Biochemist: The target is the genetic competence transcription factor from Haploplasma axanthum, or possibly one domain of it: MYNQTNTTISLISIRTIKSFSFFQDMEYIVNNEYGSLVYLRKKQIQIKERSLYVINHICKLKLTSLKSYSTGIKLTLDYKYNIPILLNHYLYLCPLGNMQNYETIWVNYKEISNIRLDNEKMILCFYSGNEISIEKNFSFWKQLENKILKIEKYLEKIK

The starting design is an 88-residue minibinder: MNKFIEKIKESKEFFDFLNFVLEEDLPEEETTKKAKEFFKKHKKFFGISMDTEEDEEKQVKLFFEVVSIYEVSLSKEELFEELEEVLN

Here is the predicted structure of the unmutated complex.
Amino acid sequence: MYNQTNTTISLISIRTIKSFSFFQDMEYIVNNEYGSLVYLRKKQIQIKERSLYVINHICKLKLTSLKSYSTGIKLTLDYKYNIPILLNHYLYLCPLGNMQNYETIWVNYKEISNIRLDNEKMILCFYSGNEISIEKNFSFWKQLENKILKIEKYLEKIK
Amino acid sequence: MNKFIEKIKESKEFFDFLNFVLEEDLPEEETTKKAKEFFKKHKKFFGISMDTEEDEEKQVKLFFEVVSIYEVSLSKEELFEELEEVLN
């Protein structure tokens, strides 16, 4: 098993979490055999729903949805797939690959302090000191950052 | 059109192709070419025509609609419900 802290984590339904501020210091989310595990700066929350459902719930707390946001991006920008979701300047929910892949990790871009390469893998470093290794290369990361920049530029234009 | 949706449910190869498109995020022109190749290869299975340019363009347009729905679907049940609404 992973997570060397061995913290006992309560199994929670995402439907009981009704405050957007709960996710303000979210670092990343991964699927596991119990649902999905949300990593906040100082604690971990085991949620019984899969990550994509959790992401959609967070969107709904900001009065949007994964579908509505994706539709809006496709209408206004020429991006197609795996679109970062910029909810406020503290929370940029980014899928690290195909959203339909069980193994895809979602990260909060705003909690990442640094990235580095280790062999052919990227290490994402969070402001908390937590780190994760992802099986993506620098080209993937640059494409993700370009998507974020274009969305930021659009949002600034329509302000 | 219901038969197309039923064939999608049965096709691991189609879902593998959907996931390939989402993972690779290729330019639209390359994705269109690969979609045409896929549907030409599997036209008998899906019960579709790829004989004319119009047939090809219609099938590619349909394919992109399916990809867009699939990308953000929370479950296969949701996917197929939405496909029924769009494709009937």
């Amino acid at each position: 098993m992973y997570n060397q802290t061995n913290t006992t984590i309560s199994l929670i339904s995402i439907r009981t979490i009704k405050s957007f501020s709960f996710f303000q210091d979210m670092e990343y989310i991964v699927n596991n055999e119990y649902g999905s595990l949300v990593y906040l700066r100082k604690k971990q929350i085991q949620i019984k729903e899969r990550s994509l459902y959790v992401i959609n719930h967070i969107c709904k707390l900001k009065l949007t949805s994964l579908k509505s946001y994706s539709t809006g991006i496709k209408l206004t920008l020429d991006y197609k797939y795996n679109i970062p979701i910029l909810l406020n300047h503290y929370l940029y929910l980014c899928p690290l690959g195909n959203m339909q892949n069980y193994e895809t990790i979602w990260v909060n871009y705003k909690e990442i302090s640094n990235i580095r390469l280790d062999n052919e893998k990227m290490i994402l470093c969070f402001y908390s000191g937590n780190e994760i290794s992802i099986e993506k290369n620098f080209s993937f990361w640059k494409q993700l950052e370009n998507k974020i920049l274009k969305i930021e530029k659009y949002l600034e234009k329509i302000k | 059109m219901n038969k197309f949706i039923e064939k999608i449910k049965e096709s691991k190869e189609f879902f593998d192709f959907l996931n390939f498109v989402l993972e690779e995020d290729l330019p639209e022109e390359e994705t269109t070419k690969k979609a045409k190749e896929f549907f030409k290869k599997h036209k008998k299975f899906f019960g579709i025509s790829m004989d004319t340019e119009e047939d090809e363009e219609k099938q590619v347009k349909l394919f992109f609609e399916v990809v867009s729905i699939y990308e953000v679907s929370l479950s296969k049940e949701e996917l197929f419900e939405e496909l029924e609404e769009v494709l009937n």

Where do they meet?

Structural biologist: The structures and binding effects here are all model predictions, and experiments might show otherwise. The target offers loops around Y81 and N98, flanked by helices bearing L52, L66, K67, K74 and K147. The binder's V21, L22 and V67 gather around target Y81, while its Y70, E71 and S73 hydrogen-bond through their backbones to target Q100. Binder V72 and L74 lie against the helices.

Biochemist: What does E23D do, in the binder's second helix?

Structural biologist: It is expected to help, so this variant becomes the incumbent. Glutamate hydrogen-bonded to the backbone of target N98 and formed a salt bridge with K136. Aspartate gives up the bridge but still bonds to N98, which the shorter side chain may reach more comfortably.

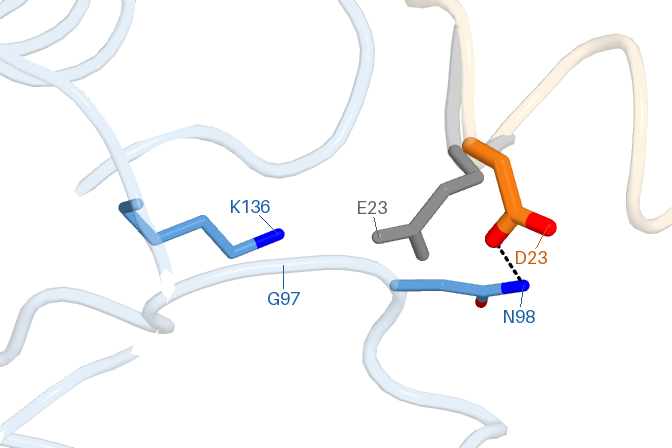
E23D beside target N98 and K136, with the old side chain gray, the new one orange and target residues blue. Throughout, dashed lines are the polar contacts of just the one model drawn; the text counts only contacts that most of the models share.

Biochemist: And L22A and D23N in that helix, with E71D in the fourth?

Structural biologist: That variant scores far below the incumbent and has no reliable docking. Binder L22 lay against target Y81 and N98, D23 bonded to N98, and E71 engaged K74, Y81 and N82. Shrinking two central side chains could hollow out the interface, but no single edit can be blamed.

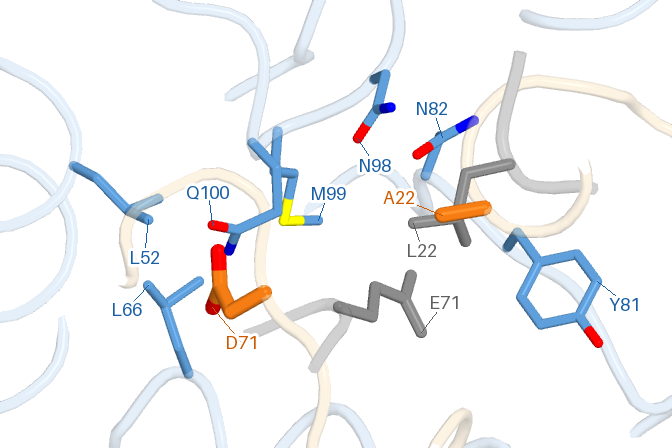
E71D and L22A, overlaid on the incumbent's pose, near target Y81, N82 and N98.

Biochemist: What about L26K and S73N in the loops, plus F64Q in the fourth helix?

Structural biologist: They are predicted to destabilize the complex greatly, leaving its geometry uncertain. Binder L26 grazed target Y81, F64 rested on Y79, and the S73 backbone bonded to Q100. Making two hydrophobic residues polar may be costly, though the asparagine could also matter.

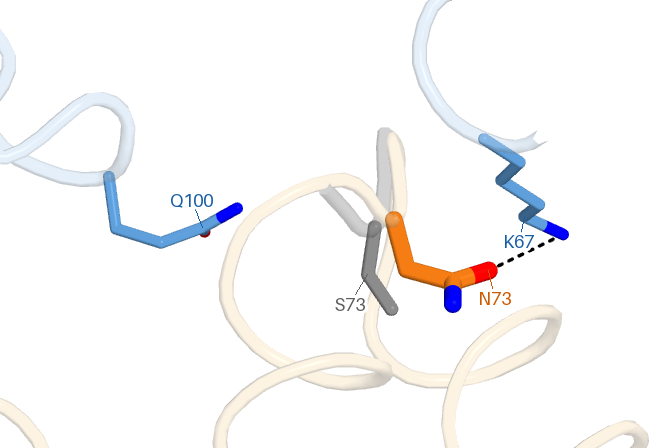
S73N with target K67 and Q100.

Biochemist: Suppose E71Q comes with E82D, in the fifth helix?

Structural biologist: The pair scores level with the incumbent, which stays. Glutamine keeps the contacts with target Y81, N82 and Q100 but cannot form the salt bridge to K74, which binder E65 takes over. Binder D82 still pairs with target K67, so much of the chemistry is conserved.

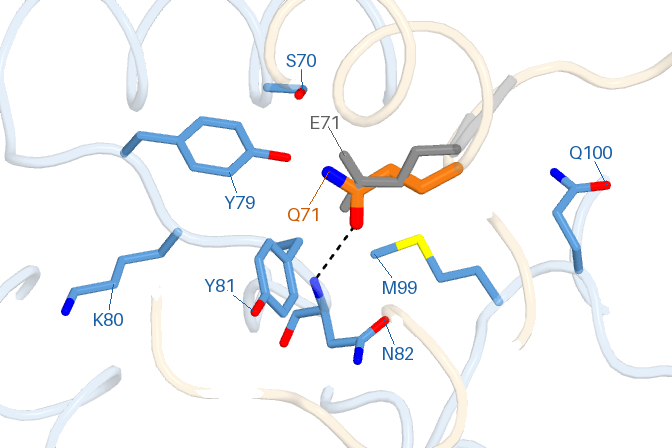
E71Q among target Y81, N82 and Q100.

Biochemist: How about D23Q with D25F, in the loop after the second helix?

Structural biologist: No real change is expected, and neither is kept. Binder Q23 bonds to target N101 and the N98 backbone. Binder D25 had a salt bridge to target K147 and a bond to the Y81 backbone; phenylalanine instead leans on N82, G97 and F140. The new packing may just offset the lost polar contacts.

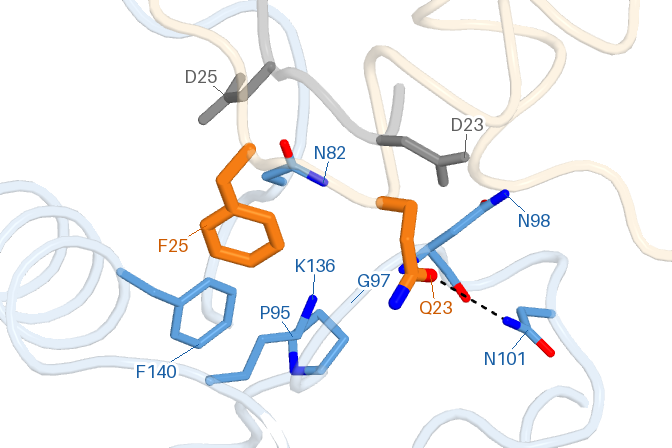
D25F and D23Q near target N82, N98, N101 and F140.

Biochemist: What of V21S in the second helix and E28H in the third?

Structural biologist: Together they are expected to hurt. Binder V21 packed against target Y81, which serine hardly reaches. Position 28 only exchanges a glancing contact with target Y79 for one with K80. Lost hydrophobic cover on Y81 is the likelier cause, though the edits aren't separated.

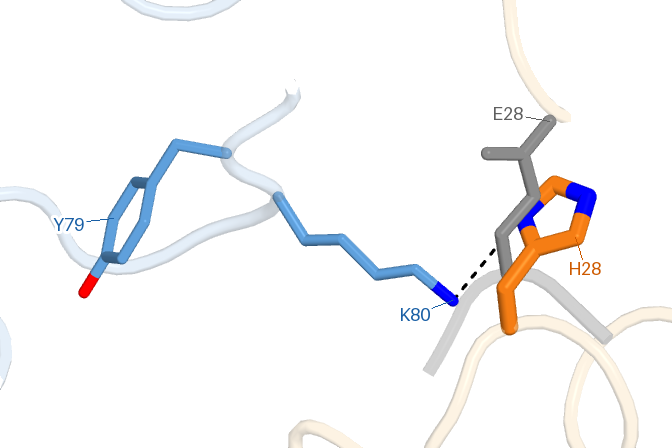
E28H next to target Y79 and K80.

Biochemist: And D25N alone?

Structural biologist: It scores about the same as the incumbent and isn't adopted. The neutral amide gives up target K147 and the Y81 backbone for hydrogen bonds to N82 and Q143, apparently an even trade.

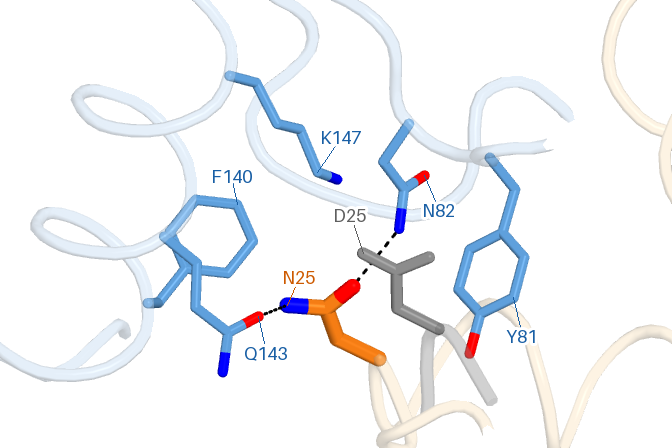
D25N with target Y81, N82, Q143 and K147.

Biochemist: What does E71Q do by itself?

Structural biologist: Predicted binding is essentially unchanged, so the incumbent stands. Glutamine stays against target Y81 and bonds to the backbones of K80 and N82, its amide being a good donor for carbonyl oxygens. Binder E65 again picks up target K74, so a charge at 71 seems dispensable.

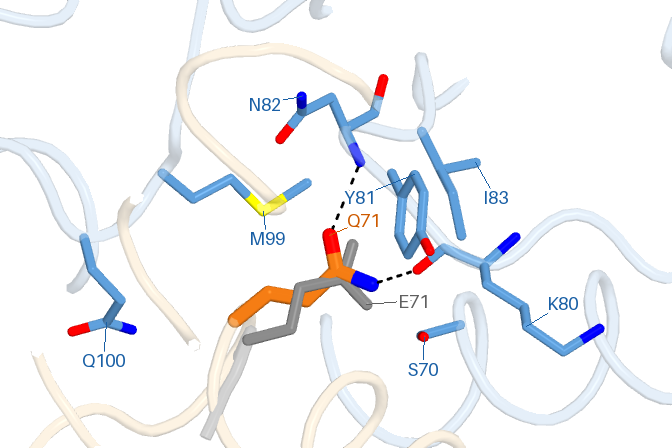
E71Q beside target K80, Y81 and N82.

Biochemist: And E82D by itself?

Structural biologist: It is expected neither to help nor to hurt, and is set aside. The shorter acid packs less against target K67 but preserves the salt bridge, so either length seems to serve.

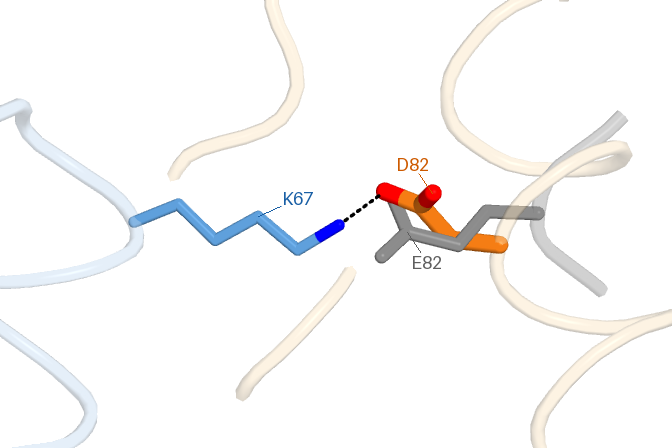
E82D facing target K67.

Biochemist: What happens with E71Y?

Structural biologist: A large destabilization is predicted. Tyrosine lies against target Y81, N82, I83 and M99 and bonds to the N82 and I83 backbones, so the contacts alone don't explain it. The K74 salt bridge goes, but glutamine lost that harmlessly. The ring may simply be too bulky here.

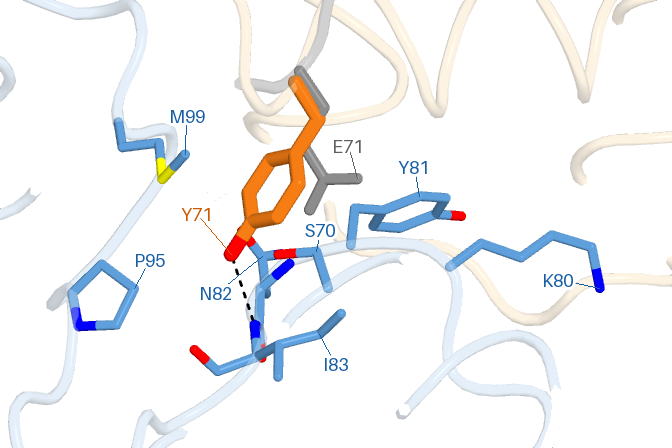
E71Y among target Y81, N82, I83 and M99.

Biochemist: How do F64V and V72N in the fourth helix fare with L74K just beyond it?

Structural biologist: They score far below the incumbent, with no trustworthy placement on the target. Binder F64 contacted target Y79, V72 sat on L66 and K67, and L74 on L52, Y53 and N56. An amide and a charge probably suit those largely hydrophobic surfaces poorly, though the smaller residue at 64 may contribute.

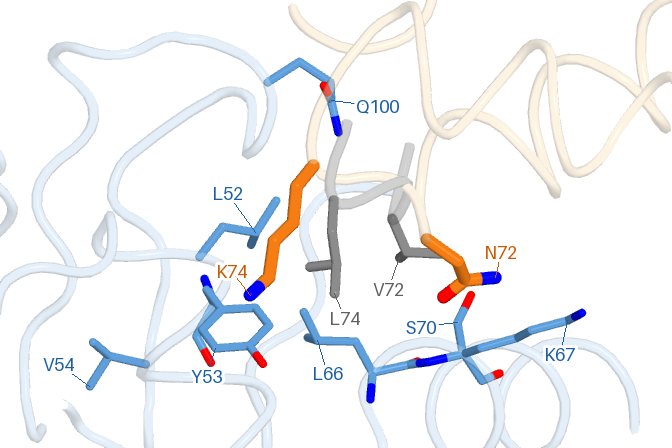
V72N and L74K, overlaid on the incumbent's pose, near target L52, Y53, L66 and K67.

Biochemist: And D25A together with V67A and Y70F, both in the fourth helix?

Structural biologist: That set is expected to hurt badly. Binder A25 touches target F140 but loses aspartate's polar contacts, A67 largely withdraws from Y81, and F70 retains tyrosine's contacts with Q100. Since other variants lose the K147 bridge without penalty, I suspect the thinner packing on Y81, though that isn't isolated.

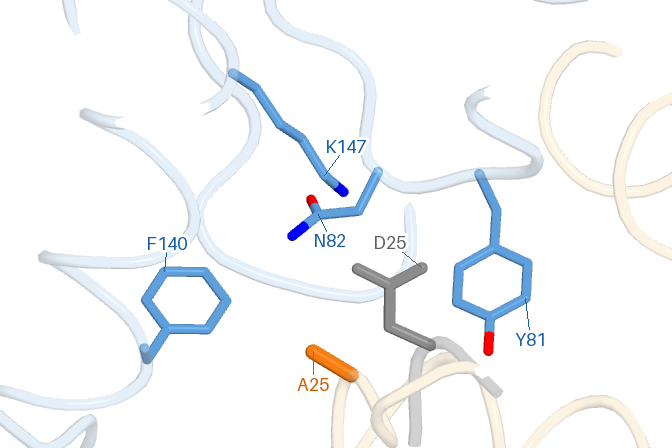
D25A near target Y81, F140 and K147.

Biochemist: What about L22F, F64W and Y70D?

Structural biologist: They are predicted to be strongly destabilizing, and no dependable binding mode emerges. Larger rings at 22 and 64 might crowd the target's loop at Y81 and Y79, while aspartate removes the ring that rested on Q100. Any of these could be responsible.

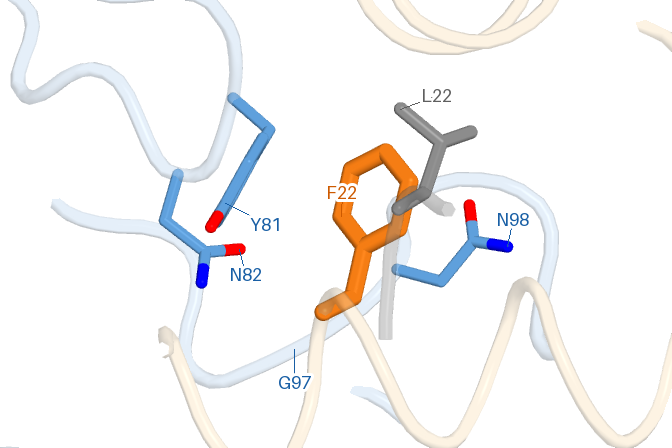
L22F beside target Y81, N82 and N98.

Biochemist: Suppose D25N and E71Q are combined with T31A, in the third helix?

Structural biologist: This variant scores above the incumbent and replaces it. Binder N25 bonds to target N82 and Q143 and packs against F140, while Q71 bonds to the K80 and N82 backbones. Binder F64 now lies on target K80 and Y81, and A31, like threonine, only brushes Y81. Each amide made no difference alone, so the gain may come from alanine or from the combination.

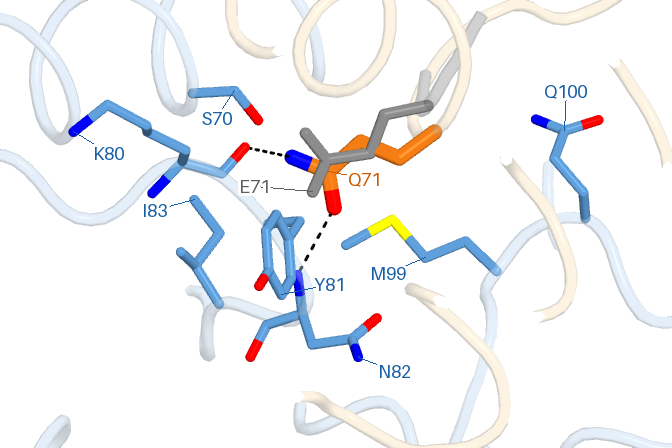
E71Q with target K80, Y81, N82 and M99.

Biochemist: On that background, what do V67I and E82D do?

Structural biologist: They are predicted to stabilize the complex, and both are carried forward. The partners stay the same: binder 67 packs against target Y81, and binder 82 pairs with target K67. Isoleucine's extra carbon may fit more snugly against the ring. E82D alone changed little earlier, which points toward V67I without proving it.

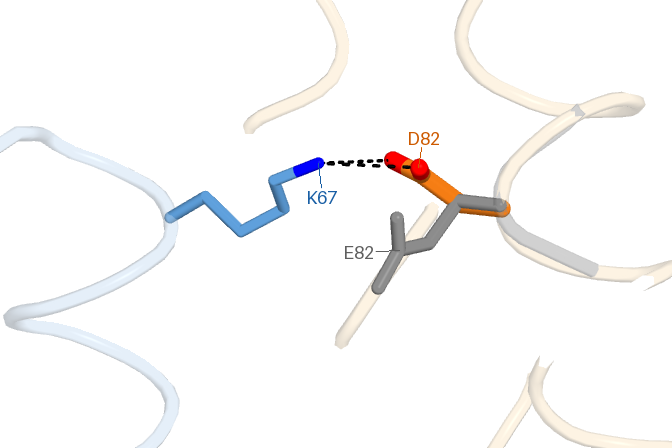
E82D alongside target K67.

Biochemist: And F64V on its own?

Structural biologist: It scores below the incumbent and is dropped. Phenylalanine spanned target K80 and Y81, whereas valine reaches only K80. That suggests a cost to uncovering Y81.

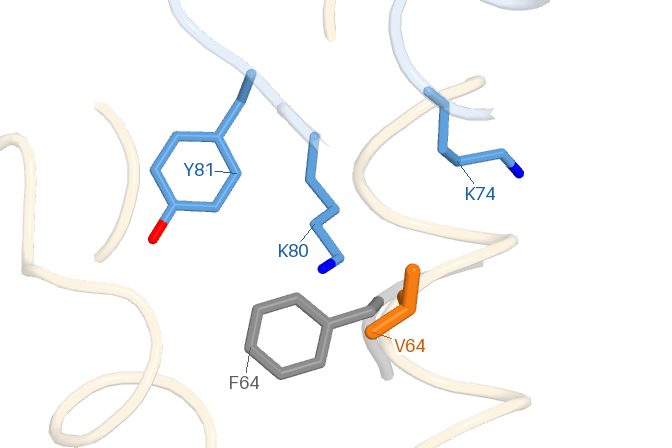
F64V near target K74, K80 and Y81.

Biochemist: Which design is best overall?

Structural biologist: The one carrying E23D, D25N, T31A, V67I, E71Q and E82D. It scores far above the start, with a confidently predicted interface.

Its sequence is: MNKFIEKIKESKEFFDFLNFVLDENLPEEEATKKAKEFFKKHKKFFGISMDTEEDEEKQVKLFFEVISIYQVSLSKEELFEDLEEVLN

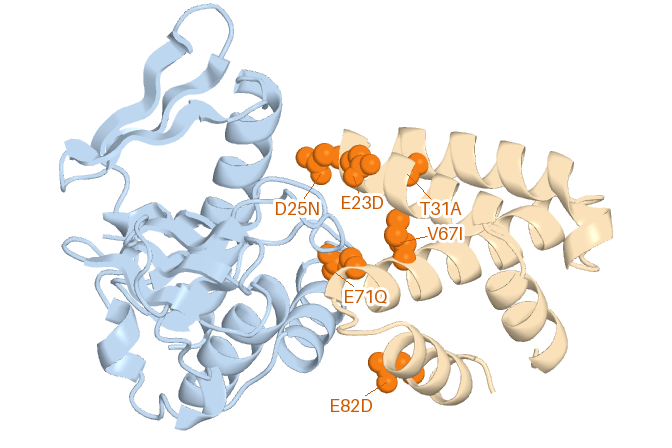
The whole final complex, with the target pale blue, the binder pale orange and side chains that differ from the start as orange spheres.

Biochemist: So what does this target want from a binder?

Structural biologist: The predictions favor a close hydrophobic surround for target Y81, supplied by binder V21, L22, F64 and I67. Beside it they favor compact polar groups: aspartate at 23 for target N98, asparagine at 25 for N82 and Q143, and glutamine at 71 for the K80 and N82 backbones, though those amides gain only in combination with A31.

The binder backbone at 70, 71 and 73 holds target Q100. Hydrophobic V72 and L74 cover target L66, M99, L52 and Y53, and acids at binder 65 and 82 meet target K74 and K67. The starting salt bridges to target K136 and K147 appear expendable.

The clearest things to avoid are tyrosine at 71 and a small side chain like valine at 64. Variants that shrink 21, 22 or 67, enlarge the residues at 22 and 64, or make 72 and 74 polar are also disfavored, though that evidence comes from grouped edits.